The target is regulatory protein RecX from Desulfuromonadia.

Target sequence: MAREVDSSMHSRPERRRDPLSTALDILSRRDHSEAELARKLRSRGVDAGEIDRIVARLREFGYLDDRRVACRLAESALAQGKMVGARLRVELRRRGIPPELAEEALAQAAAGCDERALVGDLLARKFPGFDPAVADPREKRRVVGWFQRRGFGLSAILEALRCPVDE

Starting binder sequence: GISKKEILVRLFIRIAIALKRMVMDIKRHGRSEKERRIIKKLVEAVLKAMESLGDDDEDIEDIERYLEAILREL

The predicted pose of the binder on its target:
Amino acid sequence: MAREVDSSMHSRPERRRDPLSTALDILSRRDHSEAELARKLRSRGVDAGEIDRIVARLREFGYLDDRRVACRLAESALAQGKMVGARLRVELRRRGIPPELAEEALAQAAAGCDERALVGDLLARKFPGFDPAVADPREKRRVVGWFQRRGFGLSAILEALRCPVDE
Amino acid sequence: GISKKEILVRLFIRIAIALKRMVMDIKRHGRSEKERRIIKKLVEAVLKAMESLGDDDEDIEDIERYLEAILREL
């Protein structure tokens, strides 16, 4: 009999990896939002009923927590200077964070944040040797653009570039 | 109430994720034979404990299969 008796609708075509194992591998790389995990399981061919069950169980067990993901992402992004403001909000949405939790996480992470100081710190790390007092306009424009693409406000960028030493 | 079985499933999932993260960390930093042996022994001990419980819960069985796959990586 050439056709296999394995007619389980839960089997994947290529390998017999169960959906829980797939979810645990995904979570082992980092925390995920519920929507993000569901999306990745769907892209791996897990059927909607199984996705719902797995997500519900992992939520119940504390391994899916959208608030925790949002807070950690926002804090990490601000601490590393990767993105701020509107850019960070977009990233939280891309990661499947509900808007209410995204705003809560942004507000909490920004509470002690000085955007001008962050620009100053990043400038020293990412553009060593850049001196705003003597840089030509093309170089300044490139640096400003780099910060703007990451969501920093233009006024905070320009204030950091003006350096208080030479007002 | 949380049943005793649900408590065990929560525990084993936590352990399985932690063990997988340790395996990935070893792979990222290169494999130390000492570290590989330690993790292998930990996975084997967890599997033995789960088997001694004699539990036929579907979640427990799924976690056992996941841990067995980790052993094959080691």
């Amino acid at each position: 009999m050439a056709r296999e008796v394995d007619s389980s609708m839960h089997s994947r075509p290529e390998r017999r990896r169960d959906p829980l194992s797939t979810a645990l591998d995904i979570l082992s790389r980092r925390d995920h939002s519920e929507a993000e995990l569901a999306r990745k399981l769907r892209s791996r061919g897990v059927d909607a009923g199984e996705i719902d069950r797995i997500v519900a169980r992992l939520r119940e067990f504390g391994y899916l927590d959208d608030r925790r993901v949002a807070c950690r992402l926002a804090e990490s992004a601000l601490a590393q200077g990767k993105m701020v403001g509107a850019r960070l909000r977009v990233e939280l949405r891309r990661r499947g964070i509900p808007p209410e939790l995204a705003e809560e996480a942004l507000a909490q992470a920004a509470a002690g944040c000085d955007e001008r100081a962050l620009v100053g710190d990043l400038l020293a790390r990412k553009f060593p040797g850049f001196d705003p007092a003597v840089a030509d306009p093309r170089e300044k424009r490139r640096v400003v653009g780099w910060f703007q693409r990451r969501g920093f406000g233009l006024s905070a960028i320009l204030e950091a570039l003006r350096c208080p030493v030479d007002e | 109430g949380i049943s005793k079985k649900e408590i065990l499933v929560r525990l084993f999932i936590r352990i399985a994720i932690a063990l997988k993260r340790m395996v990935m960390d070893i792979k990222r930093h290169g494999r130390s034979e000492k570290e590989r042996r330690i993790i292998k022994k930990l996975v084997e001990a967890v599997l033995k404990a789960m088997e001694s419980l004699g539990d036929d819960d579907e979640d427990i069985e799924d976690i056992e299969r996941y841990l067995e796959a980790i052993l094959r990586e080691l």

All structures and binding effects here, however plausible, are computed rather than measured.

## Variant 1

Problem: Do the binder swaps p.Glu6Val and p.Ile63Leu reduce the predicted hold on the target?

Solution: No, it is about the same, and the starting design stays. In binder helix 1, Val6 trades a like-charge approach to target Glu60 for packing on Phe61. In helix 3, Leu63 rests against target Leu20, which isoleucine only grazes. Together these greasy contacts bring no clear benefit.

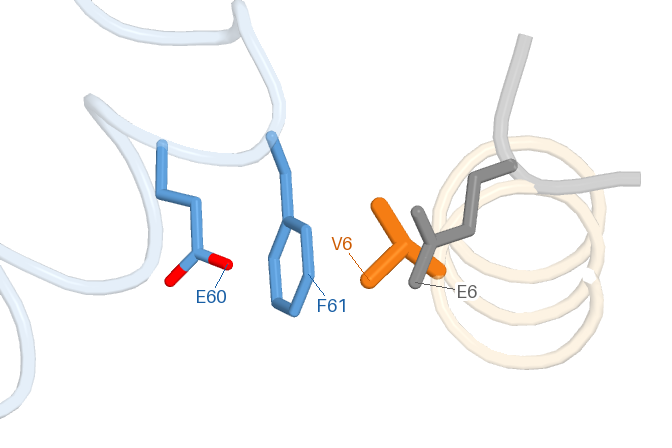
The swap p.Glu6Val beside target Glu60 and Phe61, with the old side chain gray, the new one orange and target residues blue. Here and below, any dashes link polar atoms that lie close in one sampled model; a bond that most other predictions lack is treated as absent in the text.

## Variant 2

Problem: Is p.Ile63Leu alone predicted to bind worse than the best design so far?

Solution: No, they are comparable, so it is dropped. Leucine again reaches target Leu20, and binder Asp59 gains a salt bridge to target Arg53, but added contacts need not mean improvement.

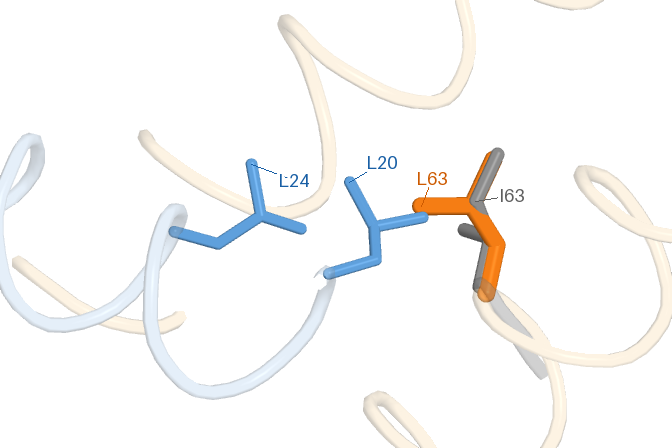
The swap p.Ile63Leu near target Leu20 and Leu24.

## Variant 3

Problem: Is p.Met24Ile with p.Tyr66Glu a predicted gain, loss or neutral change for binding?

Solution: A loss, with no reliable placement on the target, and both are discarded. Binder Met24 originally touches target Ser28 and Arg29, while Tyr66 covers Ser21, Leu24 and Asp25. Glutamate removes that ring and may repel Asp25, though neither swap is isolated.

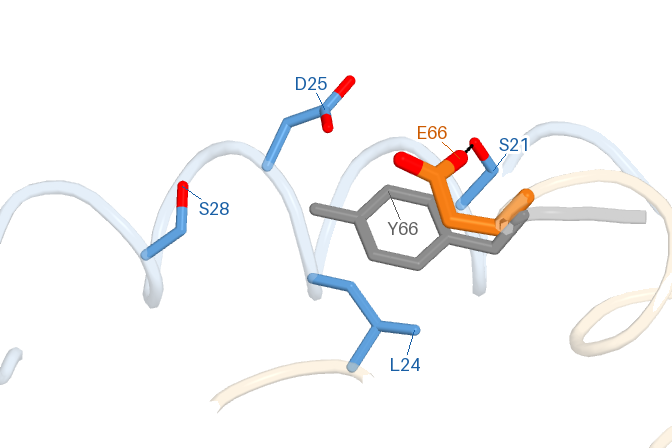
The swap p.Tyr66Glu near target Ser21, Leu24, Asp25 and Ser28.

## Variant 4

Problem: Does combining p.Arg10Met, p.Asp59Gln and p.Tyr66Met at least match the best design so far in predicted binding?

Solution: No, it falls short, docks uncertainly and is rejected. It gives up binder Arg10's hydrogen bond to the backbone of target Glu60, Asp59's salt bridge to target Arg57, and the ring at 66. Any of these could matter.

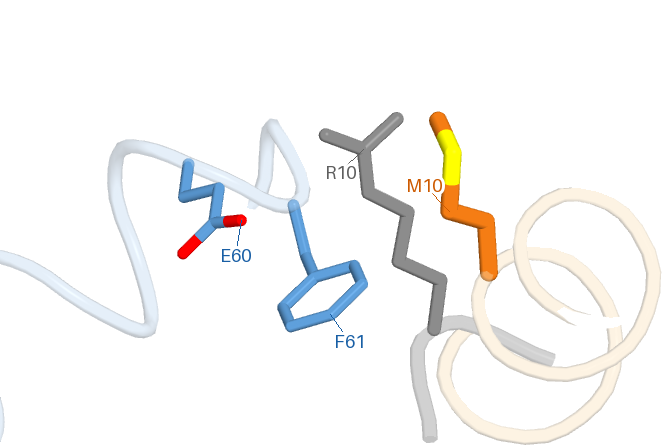
The swap p.Arg10Met near target Glu60 and Phe61.

## Variant 5

Problem: With p.Arg10Met alone, is the binder expected to hold on any differently?

Solution: Yes, it holds better, and the swap is kept. Binder Met10 loses the bond to target Glu60 but still packs on Phe61 and bonds to Tyr63 through backbone. An uncharged, flexible chain probably suits this aromatic patch. The previous loss therefore points toward binder position 59 or 66.

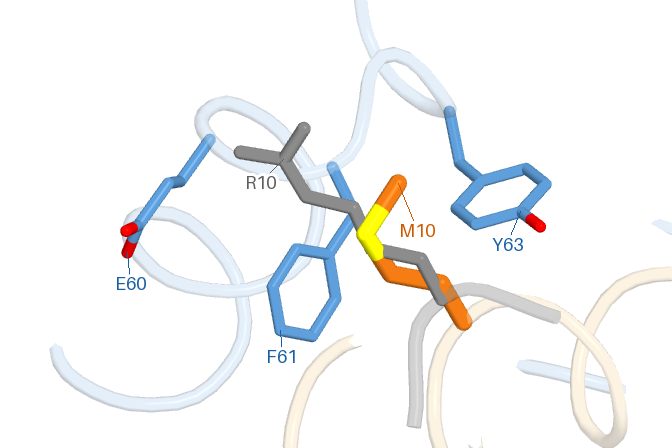
The swap p.Arg10Met near target Glu60, Phe61 and Tyr63.

## Variant 6

Problem: Do p.Glu6Ile, p.Met24Glu and p.Tyr66Leu together give better predicted affinity?

Solution: No, far poorer, and none is retained. No dependable complex emerges. Binder position 66 again loses its ring, and a charge replaces Met24's packing on target Ser28 and Arg29. Their effects cannot be separated from that of Ile6, which replaces a glutamate beside target Glu60 and Phe61.

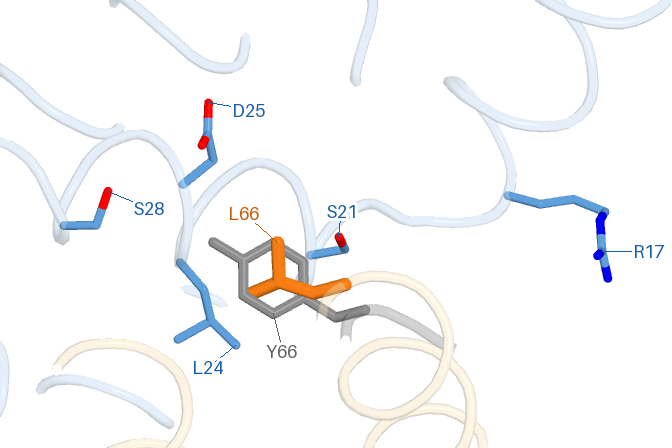
The swap p.Tyr66Leu near target Ser21, Leu24, Asp25 and Ser28.

## Variant 7

Problem: Does p.Leu11Pro weaken the modelled hold?

Solution: Yes, greatly, and it is discarded. Binder Leu11 only brushes target Tyr63, yet the variant finds no convincing position. Proline lacks the backbone hydrogen a helix needs, so it probably distorts helix 1, which carries much of the interface.

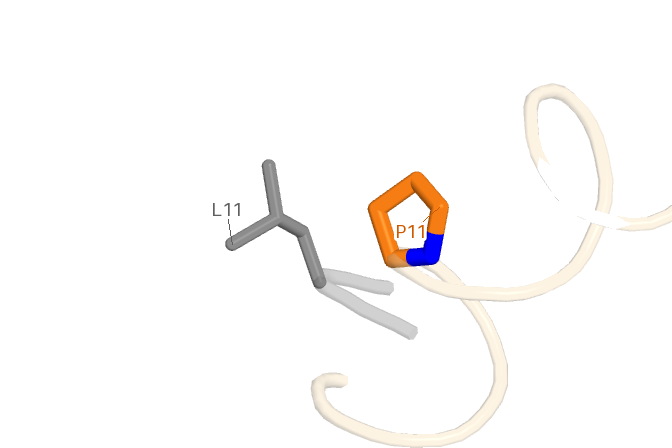
The swap p.Leu11Pro, with no target residue close enough to draw.

## Variant 8

Problem: Is p.Arg14Glu with p.Arg21His predicted to bind worse than the best design so far?

Solution: Yes, far worse, with uncertain docking, so both are dropped. Binder Arg14 lies against target Tyr63, and Arg21 hydrogen-bonds to the backbone of target Leu27 and Ser28. Histidine may be too short for those bonds, but the charge reversal at 14 could also contribute.

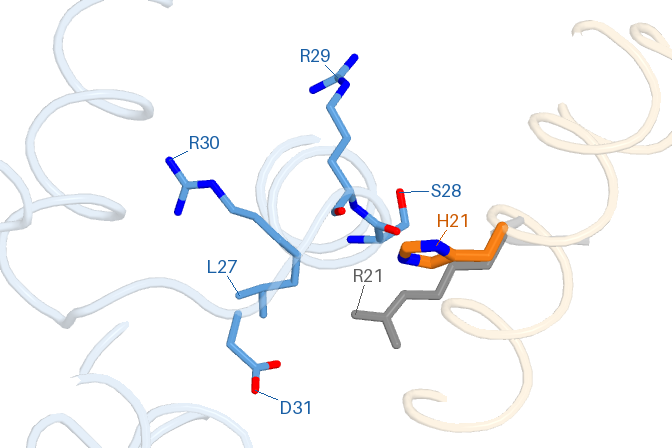
The swap p.Arg21His near target Leu27, Ser28 and Asp31, with the variant laid onto the earlier design's pose.

## Variant 9

Problem: For predicted binding, is p.Tyr66Phe a gain, a loss or neutral?

Solution: A gain, and it carries forward. Binder Phe66 gives up the hydrogen bond to target Asp25 but still packs on Leu24 and Asp25. Binder Ile13 now reaches target Leu24, and Asp62 and Ile63 gain contacts with target Leu20, though Met24 leaves target Arg29. The ring seems to be what counts, and shedding its hydroxyl may let the helices settle closer.

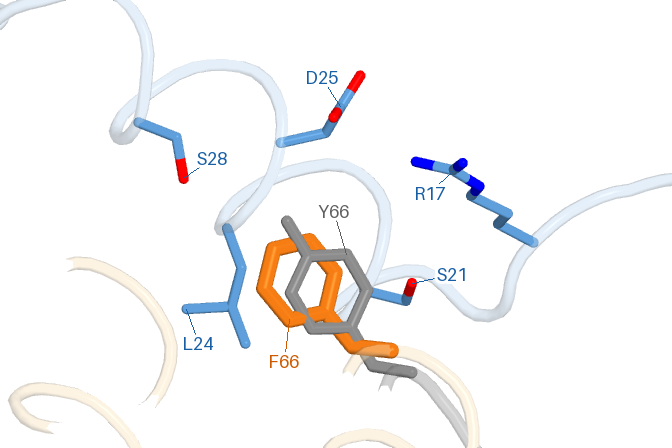
The swap p.Tyr66Phe near target Ser21, Leu24, Asp25 and Ser28.

## Variant 10

Problem: Does p.Ile2Tyr with p.Asp62Lys bind at least as well as the best design so far in the prediction?

Solution: No, it falls short and is set aside. Tyr2, in the binder's opening loop, gains contacts with target Glu60 and Phe61. Lys62, however, loses a hydrogen bond to target Leu20's backbone and approaches the like-charged Arg53. Binder Arg65 also loses its salt bridge to target Asp18. These costs may outweigh the new packing.

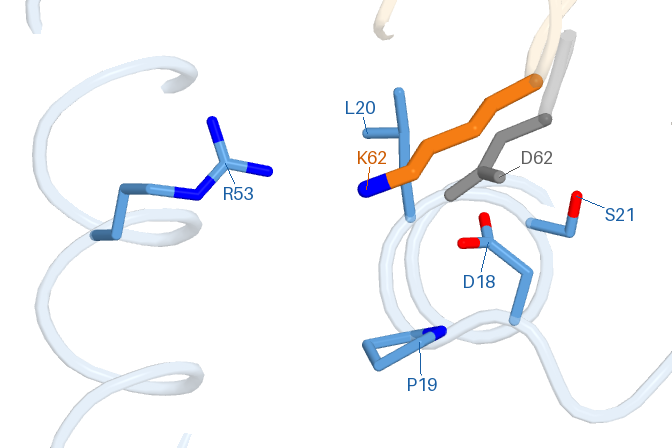
The swap p.Asp62Lys near target Asp18, Leu20 and Arg53.

## Variant 11

Problem: Do p.Ile2Asn and p.Glu6Leu change the expected hold?

Solution: Not really, and neither is adopted. Binder Asn2 loses a faint contact with target Glu60. Leu6 removes the like-charge pairing with that residue but only skims target Arg57 and Phe61, so little is traded.

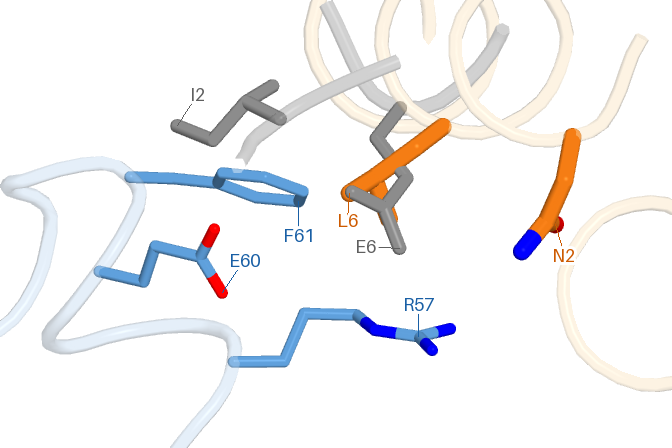
The swaps p.Glu6Leu and p.Ile2Asn near target Arg57, Glu60 and Phe61.

## Variant 12

Problem: Does p.Asp62Glu with p.Ile63Arg improve predicted affinity?

Solution: No, it is far poorer, with no trustworthy pose, and both are rejected. The original binder residues both pack on target Leu20. Arginine puts a charge against that hydrophobic side chain, while glutamate extends a negative charge near target Asp18. Either could be responsible.

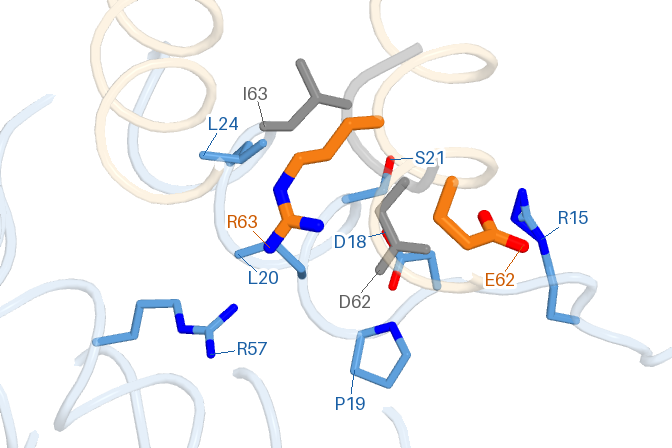
The swaps p.Asp62Glu and p.Ile63Arg near target Asp18, Leu20 and Arg57.

## Variant 13

Problem: Do p.Glu6Asp and p.Asp62Asn loosen the computed hold?

Solution: No, it is about unchanged, and they are not kept. Binder Asp6 gains a salt bridge to target Arg57. Asn62 removes the like charge beside target Asp18 and hydrogen-bonds to Ser21 instead of Leu20. Binder Arg65 loses its bridge to Asp18, perhaps cancelling the gains.

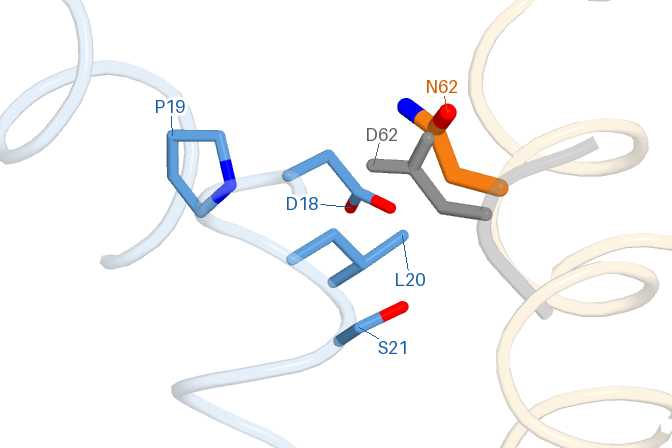
The swap p.Asp62Asn near target Asp18, Pro19, Leu20 and Ser21.

## Variant 14

Problem: Is p.Asp62Gln with p.Glu68Gln expected to bind worse than the best design so far?

Solution: No, it is better, and both carry forward. Binder Gln62 sheds the charge beside target Asp18 and hydrogen-bonds to the backbone of both Leu20 and Ser21. A neutral amide with more reach than asparagine plausibly fits here. Binder Gln68 makes no lasting contact, though an indirect contribution remains possible.

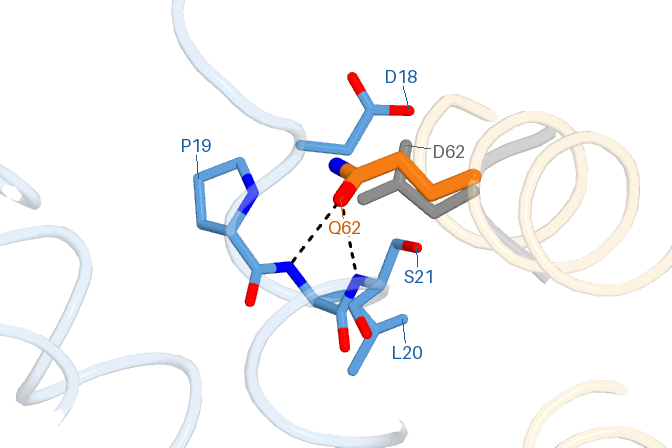
The swap p.Asp62Gln near target Asp18, Pro19, Leu20 and Ser21.

## Variant 15

Problem: Is p.Ile2Phe with p.Leu8His a gain, a loss or neutral for modelled binding?

Solution: A gain, and both are kept. Binder Phe2 covers target Glu60 as well as Phe61, and binder Glu6 and Val9 also gain packing on Phe61. The ring may help enclose that aromatic side chain. Position 8 stays off the interface, but its share is not tested separately.

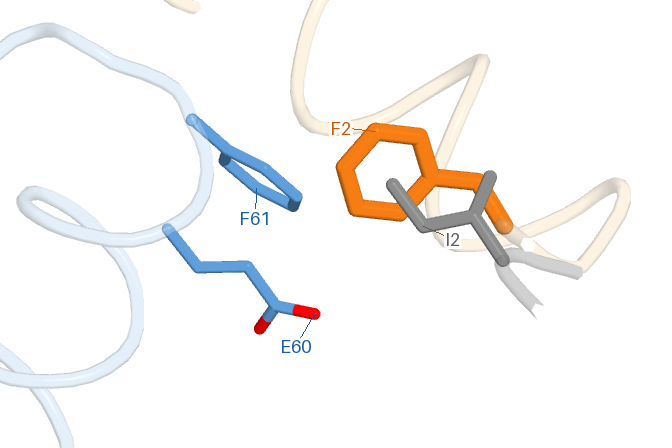
The swap p.Ile2Phe near target Glu60 and Phe61.

## Variant 16

Problem: Do p.Glu6Phe, p.Arg21Phe and p.Gln62His together at least match the best design so far in predicted binding?

Solution: No, the variant falls short and is dropped. The binder shifts: His62 moves from target Asp18, Leu20 and Ser21 to Phe61 and Tyr63, while binder positions 2, 6 and 9 leave Phe61. Binder Phe21 cannot reproduce arginine's bonds to the backbone of target Leu27 and Ser28 or its salt bridge to Asp31. Losing polar anchors may permit the slide.

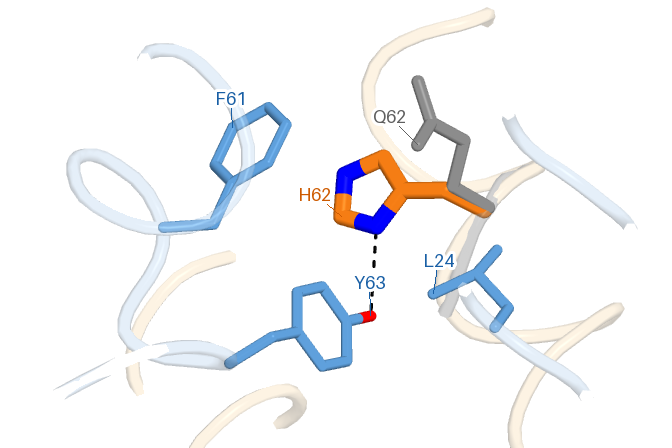
The swap p.Gln62His near target Leu24, Phe61 and Tyr63, with the old binder laid onto the new pose.

## Variant 17

Problem: Does p.Ile70Leu alter the predicted hold?

Solution: Not really, and it is left out. Neither residue at this spot in binder helix 3 steadily touches the target. Binder Arg21 loses its bridge to target Asp31, without evident cost.

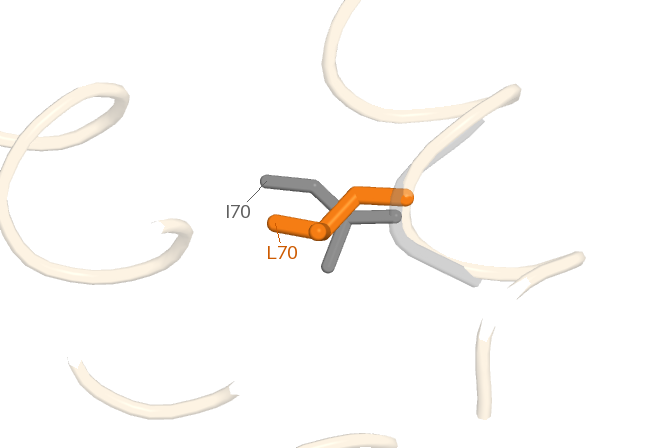
The swap p.Ile70Leu, with no target residue close enough to draw.

## Variant 18

Problem: Do p.Arg14Gly, p.Ile17Leu and p.Met24Ile give better predicted affinity?

Solution: Yes, and all are kept. Binder Leu17 spreads across target Leu24, Leu27, Ser28 and Tyr63, where isoleucine meets only Leu24. Gly14 loses packing on Tyr63 but keeps the backbone hydrogen bond, and binder Ile24 retains target Ser28 while losing Arg29. Leucine's broader fit is a plausible cause, though no swap is isolated.

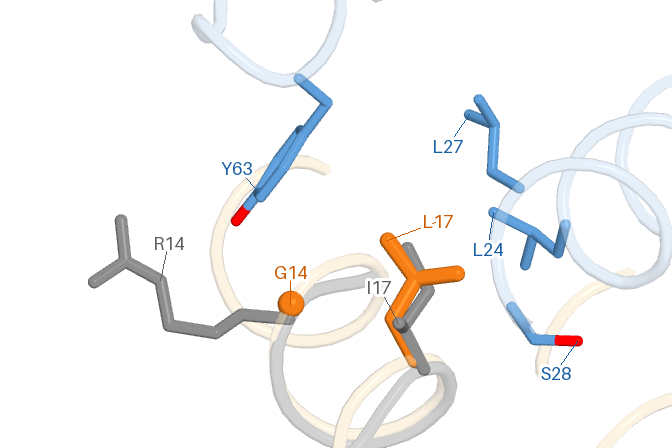
The swaps p.Ile17Leu and p.Arg14Gly near target Leu24, Leu27, Ser28 and Tyr63.

## What the predictions favor

Variant 18 is the best overall, with a confidently modelled interface and far better predicted binding than the start.

Final sequence: GFSKKEIHVMLFIGIALALKRMVIDIKRHGRSEKERRIIKKLVEAVLKAMESLGDDDEDIEQIERFLQAILREL

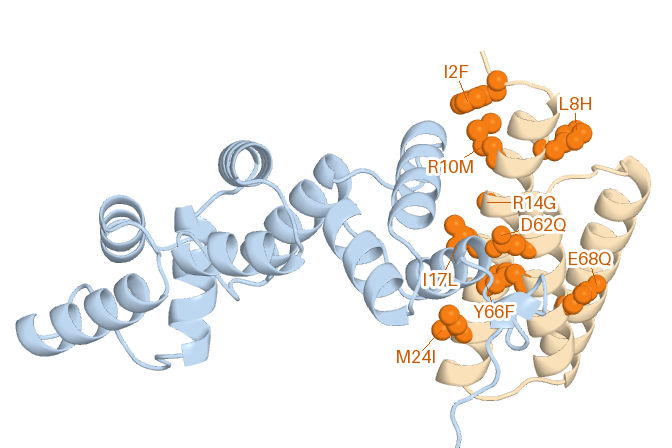
The final complex, with the target pale blue, the binder pale orange and side chains that differ from the start as orange spheres.

The predictions favor hydrophobic coverage of target Leu20, Leu24, Leu27, Phe61 and Tyr63. The binder supplies it with phenylalanines at 2 and 66, and aliphatic or methionine side chains at Val9, Met10, Ile13, Leu17 and Ile63. Position 14 can bond through its backbone alone, while varying position 6 shows no clear benefit.

Around that patch, the favored design has neutral Gln62 bonding to the backbone of target Leu20 and Ser21, and Arg21 to that of Leu27 and Ser28. Binder Lys20 pairs with target Asp25, Asp59 with Arg53 and Arg57, and Arg65 with Asp18.

The clearest thing to avoid is proline within helix 1. Losing the ring at binder position 66, replacing Arg21, or introducing lysine or glutamate at 62 or arginine at 63 also looks unfavorable, although each appears only alongside other swaps.